Client: The target is a resolvase/invertase-type recombinase catalytic domain-containing protein from Kribbella antibiotica.

Target sequence: MKVVAYARWLEHLSETDIGEIQSKLFRAAHSRGLTVHYMFIDEPEGQHIFDIAISQLTRDGKKYFIVPSLEHLNHIEWGSPLKVVERLTFHKVEVIIVPQ

Starting minibinder: SLEEARRALRALIEFLRKAAKSEELREILREEEAAKELSQIVYDVMREAGSSKAEAVEIFDHLDEIYGGEGAPPLIPRPRSRRR

Consultant: All structures and binding changes here are computed predictions, not measurements.

Client: In the first round, does the binder replacement D64I improve binding?

Consultant: No, it makes predicted binding worse. D64, in the binder's fourth helix, forms salt bridges with target K2 and R59 and a hydrogen bond with target Y38. Isoleucine's side chain can do neither, which may be why the variant has no reliable bound pose.

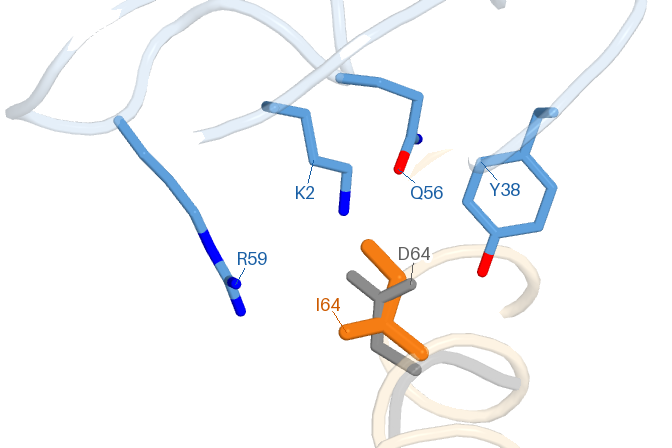
D64I laid onto the earlier pose, with the old side chain gray, the new one orange, and target K2, Y38, Q56 and R59 blue. In every panel, a dashed line is a polar contact in that particular model; the text follows the consensus of the predictions, so the two can differ.

Client: Does P79Q give better affinity than the parent, meaning the best design so far?

Consultant: No, poorer predicted affinity. P79 sits in a binder loop against target I41, and with glutamine the binder's placement becomes uncertain. Proline's nonpolar ring or its restraint on the backbone may matter here.

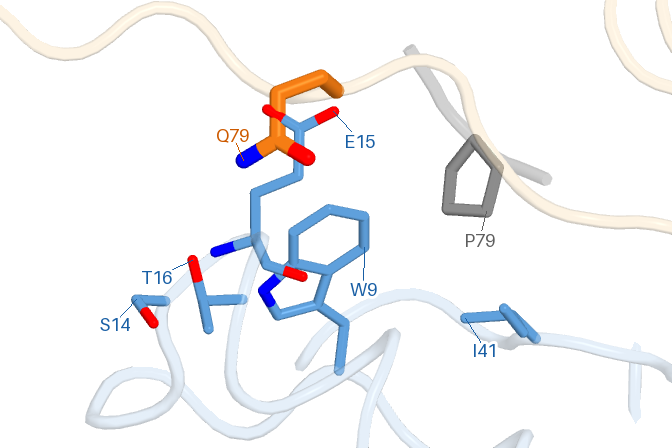
P79Q laid onto the earlier pose, with target W9, S14, E15, T16 and I41.

Client: Is D64Q favourable or unfavourable for binding?

Consultant: Unfavourable in the prediction, again without a dependable pose. Glutamine can form hydrogen bonds but has no charge. Together with D64I, this suggests that the site beside target K2 and R59 prefers an acid.

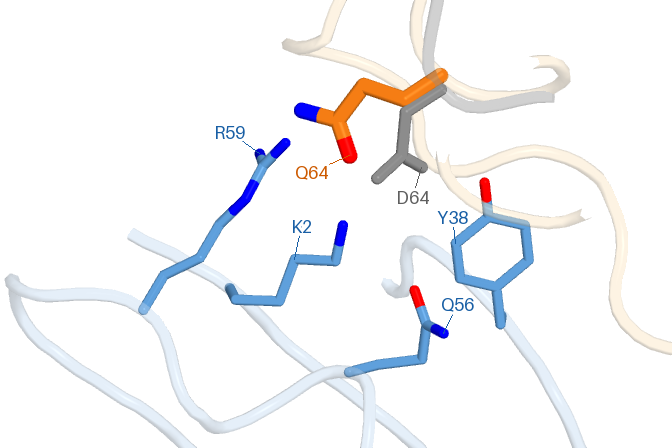
D64Q laid onto the earlier pose, with target K2, Y38, Q56 and R59.

Client: Is the E31S version a better binder than the parent?

Consultant: Yes, it is predicted to be far better, and it becomes the parent. Neither residue at this binder loop position makes a lasting contact with the target. Elsewhere, binder L63 now rests against target Y38, but the contacts don't explain so large a gain.

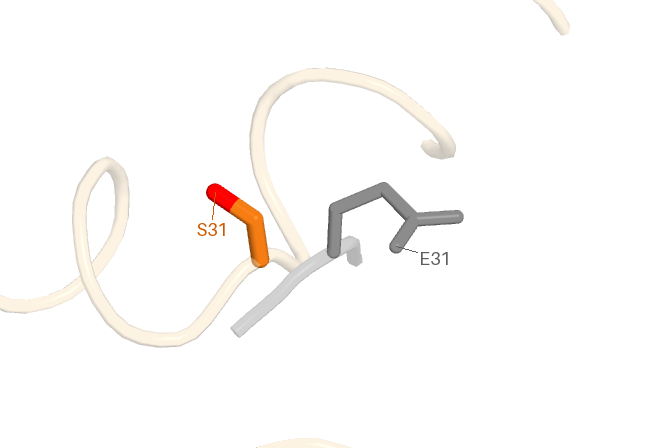
E31S, with no target residue close enough to be drawn.

Client: Does R80M reduce binding?

Consultant: Yes, it sharply reduces predicted binding. R80, in the binder's tail loop, only grazes target W9, yet with methionine no trustworthy pose emerges. That faint contact doesn't account for the loss.

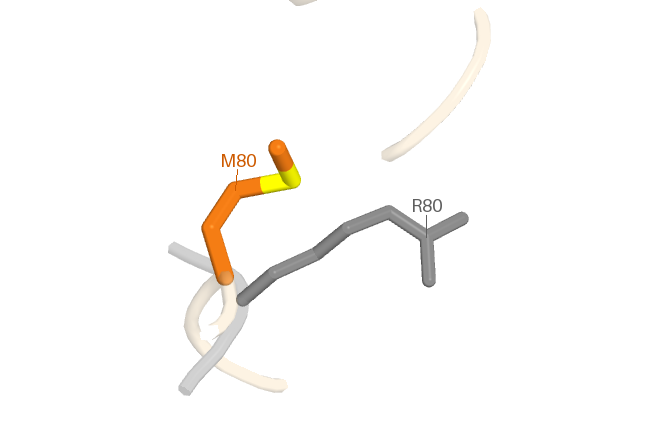
R80M, with no target residue near enough to show.

Client: Is binding better after P79M, or not?

Consultant: No, it is predicted to be far worse. In this parent, binder P79 nestles against target W9, I41 and E43, whereas the methionine variant cannot be placed with confidence. Since polar glutamine and nonpolar methionine both lose, proline's compact shape and rigidity probably matter more than greasiness alone.

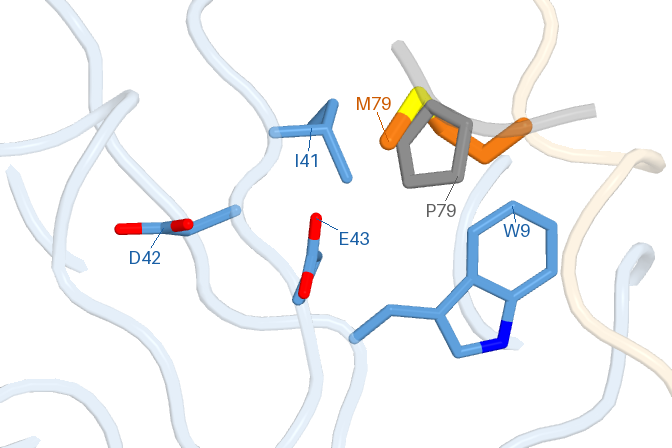
P79M with target W9, I41, D42 and E43.

Client: Does M46Q+R47K+L75I improve binding?

Consultant: No, it makes modelled binding much worse. In the binder's third helix, Q46 still touches target I52, and K47 keeps the salt bridge to target E43 while also packing against it. In the binder's strand, I75 retains L75's contact with target Y38 and backbone hydrogen bond to M39, but loses the one to H37. Binder Y67 also loses its backbone bond to target H37.

Isoleucine's branching near the backbone may disturb the strand pairing, and polar glutamine may suit target I52 less than methionine does. This round cannot separate the replacements.

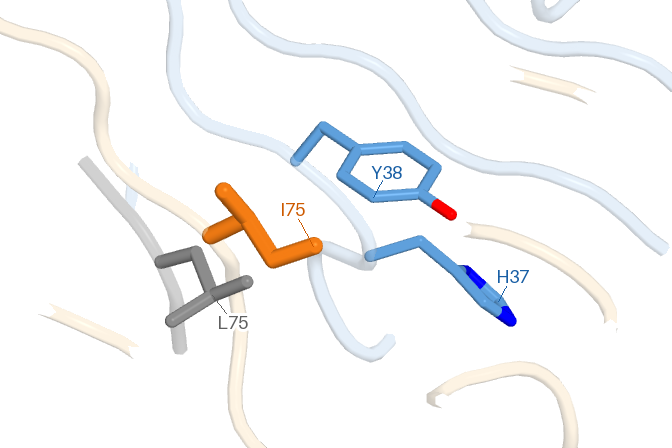
L75I with target H37 and Y38.

Client: Does I76V give better affinity than the parent has?

Consultant: No, far poorer computed affinity. I76, in the binder's strand, lies against target F26 and M39. Valine, a carbon shorter, reaches only M39. Binder Y67 also loses its bond to target H37, and binder P79 its contact with target E43. This hydrophobic patch seems to need the longer side chain.

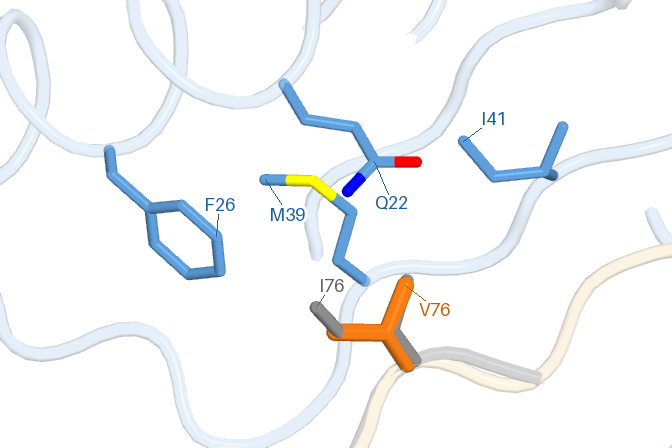
I76V with target Q22, F26, M39 and I41.

Client: Is D64E+Y67V+P74T favourable or unfavourable?

Consultant: Strongly unfavourable, as predicted. Binder E64 keeps the salt bridge to target K2 but gives up D64's hydrogen bonds and packing with target Y38. In the same helix, V67 lacks Y67's bond to target H37. In the binder's loop, T74 still touches target F26 and adds packing and a hydrogen bond with target V36.

Other links vanish: binder Y43 to target E43, binder L63 to target Y38, and the backbone bond from binder P77 to target I41. The new contacts apparently cannot offset the wider disruption, though no single replacement can be blamed.

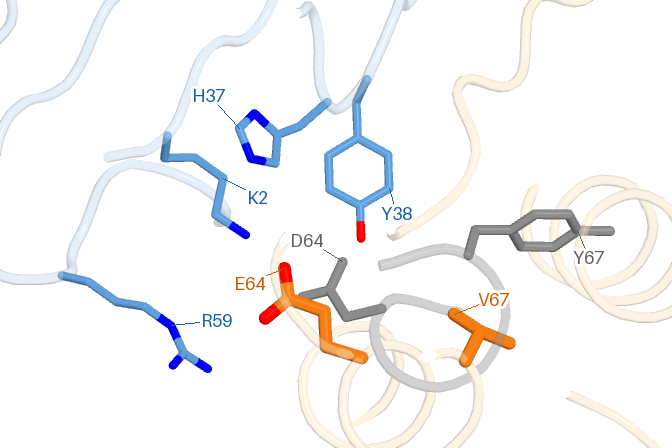
D64E+Y67V with target K2, H37, Y38 and R59.

Client: Is the R82Y version a better binder than the parent?

Consultant: No, it is expected to be much poorer. R82, in the binder's tail, leans on target W9 and hydrogen bonds to the backbone of target W9, L10 and L13. Tyrosine touches target P44 instead. Binder Y43, Y67 and S81 also lose their bonds to target E43, H37 and E15, respectively. Arginine's donor-rich tip probably anchors the tail in a way tyrosine cannot.

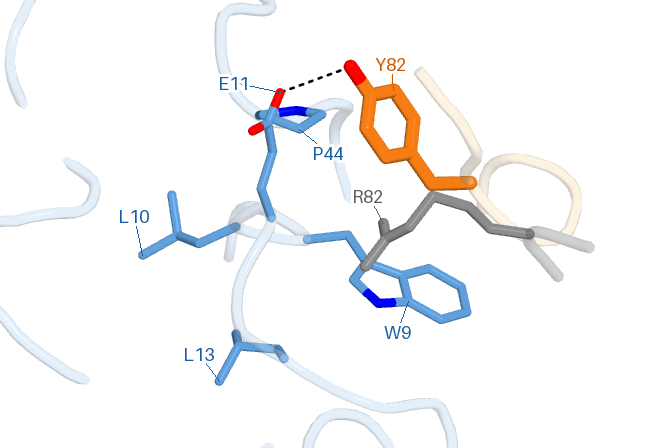
R82Y with target W9, L10, E11, L13 and P44.

Client: Does P77F reduce binding?

Consultant: No, it increases predicted binding, and it joins E31S in the parent. P77, in the binder's strand, touches target F40 and pairs with the backbone of target I41. F77 keeps these contacts, adding packing against target Y38 and a backbone hydrogen bond with target M39.

Unlike proline, phenylalanine has a backbone NH to donate, so it plausibly improves the strand pairing while its ring covers an aromatic patch. Binder R47 also gains packing with target E43. The gain comes although binder A56, L63 and Y67 lose contacts with target I52, Y38 and H37, respectively.

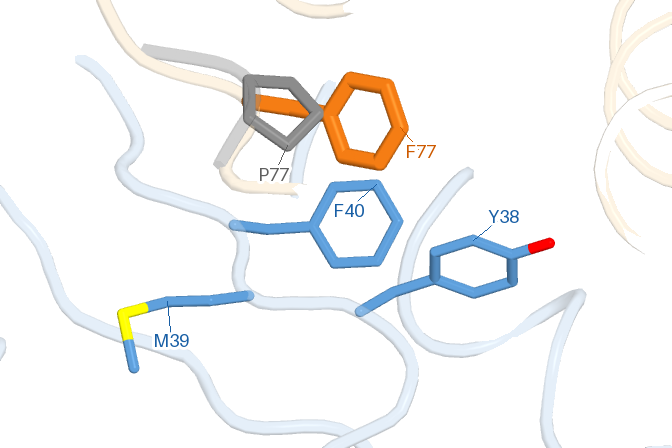
P77F with target Y38, M39 and F40.

Client: Is binding better after A56S+V57D+R83S, or not?

Consultant: Better, yes, in the prediction, and all three carry forward. In the binder's fourth helix, S56 sits against target I52, which alanine only brushes, and D57 just reaches target S55, where valine has no stable contact. Tail position 83 has no regular partner before or after. A closer fit of the helix may help, but no replacement can take the credit alone.

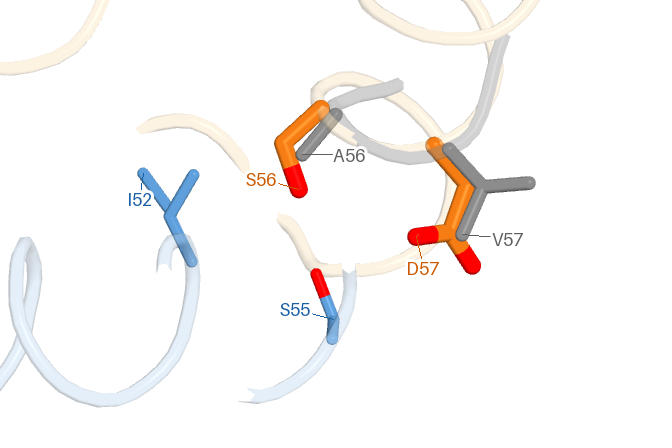
A56S+V57D with target I52 and S55.

Client: Does F60V improve binding?

Consultant: No, it makes predicted binding worse. From the binder's fourth helix, F60 spans target Y38, F40, I52 and Q56, while valine keeps only Y38 and Q56. Binder D57 and R82 gain hydrogen bonds to target S55 and E11, respectively, and binder S81 loses its bond to target E15. The likeliest cost is an underfilled hydrophobic pocket.

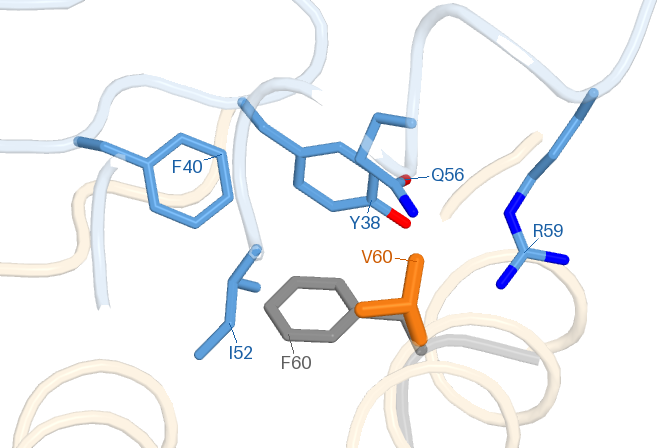
F60V with target Y38, F40, I52, Q56 and R59.

Client: Does Y43K give better affinity than the parent has?

Consultant: No, far poorer predicted affinity. Y43, in the binder's third helix, rests on target I49 and hydrogen bonds to target E43 and the backbone of I41. Lysine merely skims I49. Binder R47 also loses its salt bridge and packing with target E43, and binder S51 its bond to target H48. A flexible, charged chain seems a poor substitute for a ring that helps seat this helix.

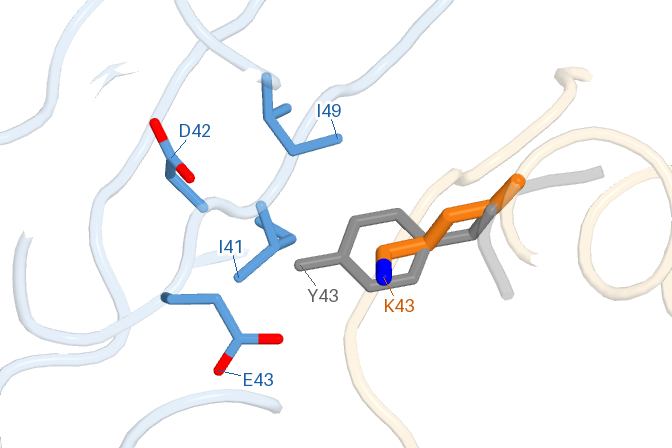
Y43K with target I41, D42, E43 and I49.

Client: Is I76K favourable or unfavourable?

Consultant: Unfavourable for modelled binding. Lysine still reaches target F26 but loses M39, the reverse of valine. Binder R82 gains a salt bridge with target E11, while binder S81 loses its bond to target E15. Both replacements at 76 suggest that this side chain needs to cover F26 and M39 together.

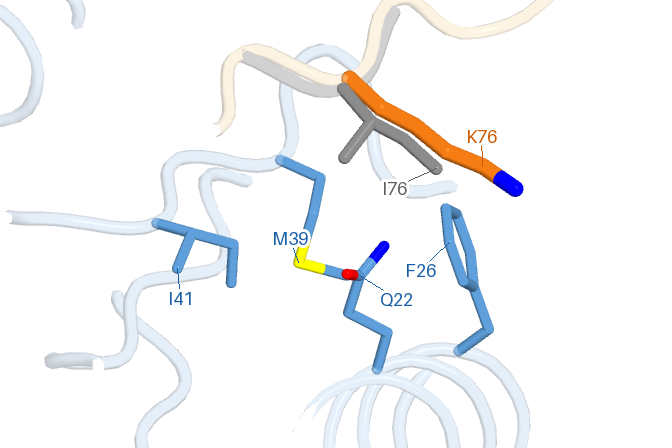
I76K with target Q22, F26, M39 and I41.

Client: Is the Y43F version a better binder than the parent?

Consultant: No, they're predicted to be on par, so the parent keeps tyrosine. Phenylalanine stays against target I49 but lacks the hydrogen bonds to target I41 and E43. Set beside Y43K, this implies that the ring matters more than the hydroxyl. The bond from binder S81 to target E15 disappears here too, so it is probably dispensable.

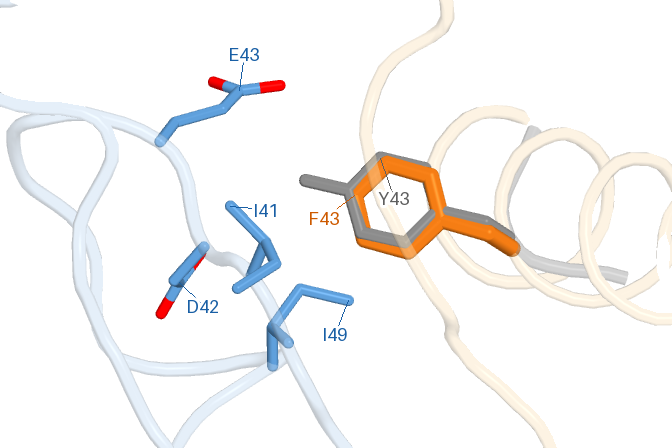
Y43F with target I41, D42, E43 and I49.

Client: Does R78N reduce binding?

Consultant: Yes, it reduces computed binding. R78, in the loop just after the binder's strand, lies along target W9 and I41, forms a salt bridge with E15 and hydrogen bonds to Q22. Asparagine keeps only the I41 contact. Binder Y43 and S81 also lose their bonds to target E43 and E15, and binder R82 its packing with target W9. Arginine's length and charge both appear useful.

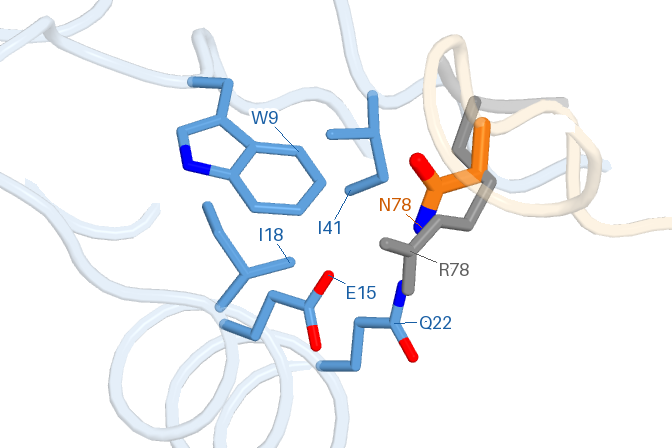
R78N with target W9, E15, I18, Q22 and I41.

Client: Which design comes out best overall?

Consultant: The one carrying E31S+A56S+V57D+P77F+R83S. It is predicted to bind far better than the start, with a confidently modelled interface.

Final sequence: SLEEARRALRALIEFLRKAAKSEELREILRSEEAAKELSQIVYDVMREAGSSKAESDEIFDHLDEIYGGEGAPPLIFRPRSRSR

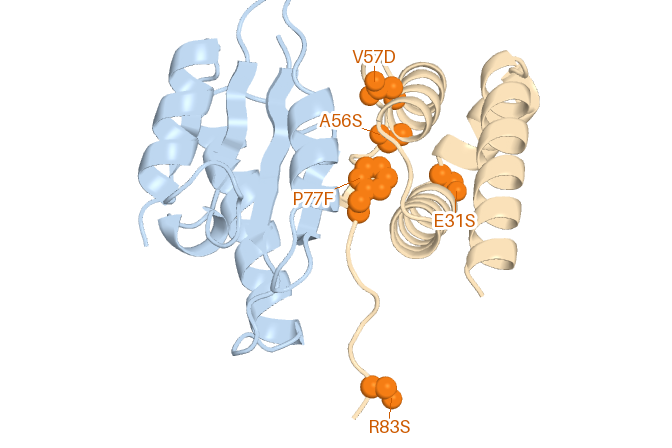
The whole final complex, with the target pale blue, the binder pale orange and side chains that differ from the start as orange spheres.

Client: What does this target want from a binder?

Consultant: The predictions favour a binder strand at 75 to 77 that pairs with the backbone of target H37, M39 and I41. Its side chains are hydrophobic, with I76 covering target F26 and M39, and F77 covering target Y38 and F40. From the binder's helices, they favour a large ring at 60 for the pocket around target F40 and I52, tyrosine or phenylalanine at 43 against target I49, and aspartate at 64 near target K2 and Y38. In the binder's tail, they favour arginines at 78 and 82 and proline at 79, gathered around target W9. Binder S31 and R80 are preferred too, for reasons the contacts leave open.

They argue against shrinking binder residues 60 or 76, putting lysine at 43 or 76, removing the charge at 64, 78, 80 or 82, and giving up the proline at 79.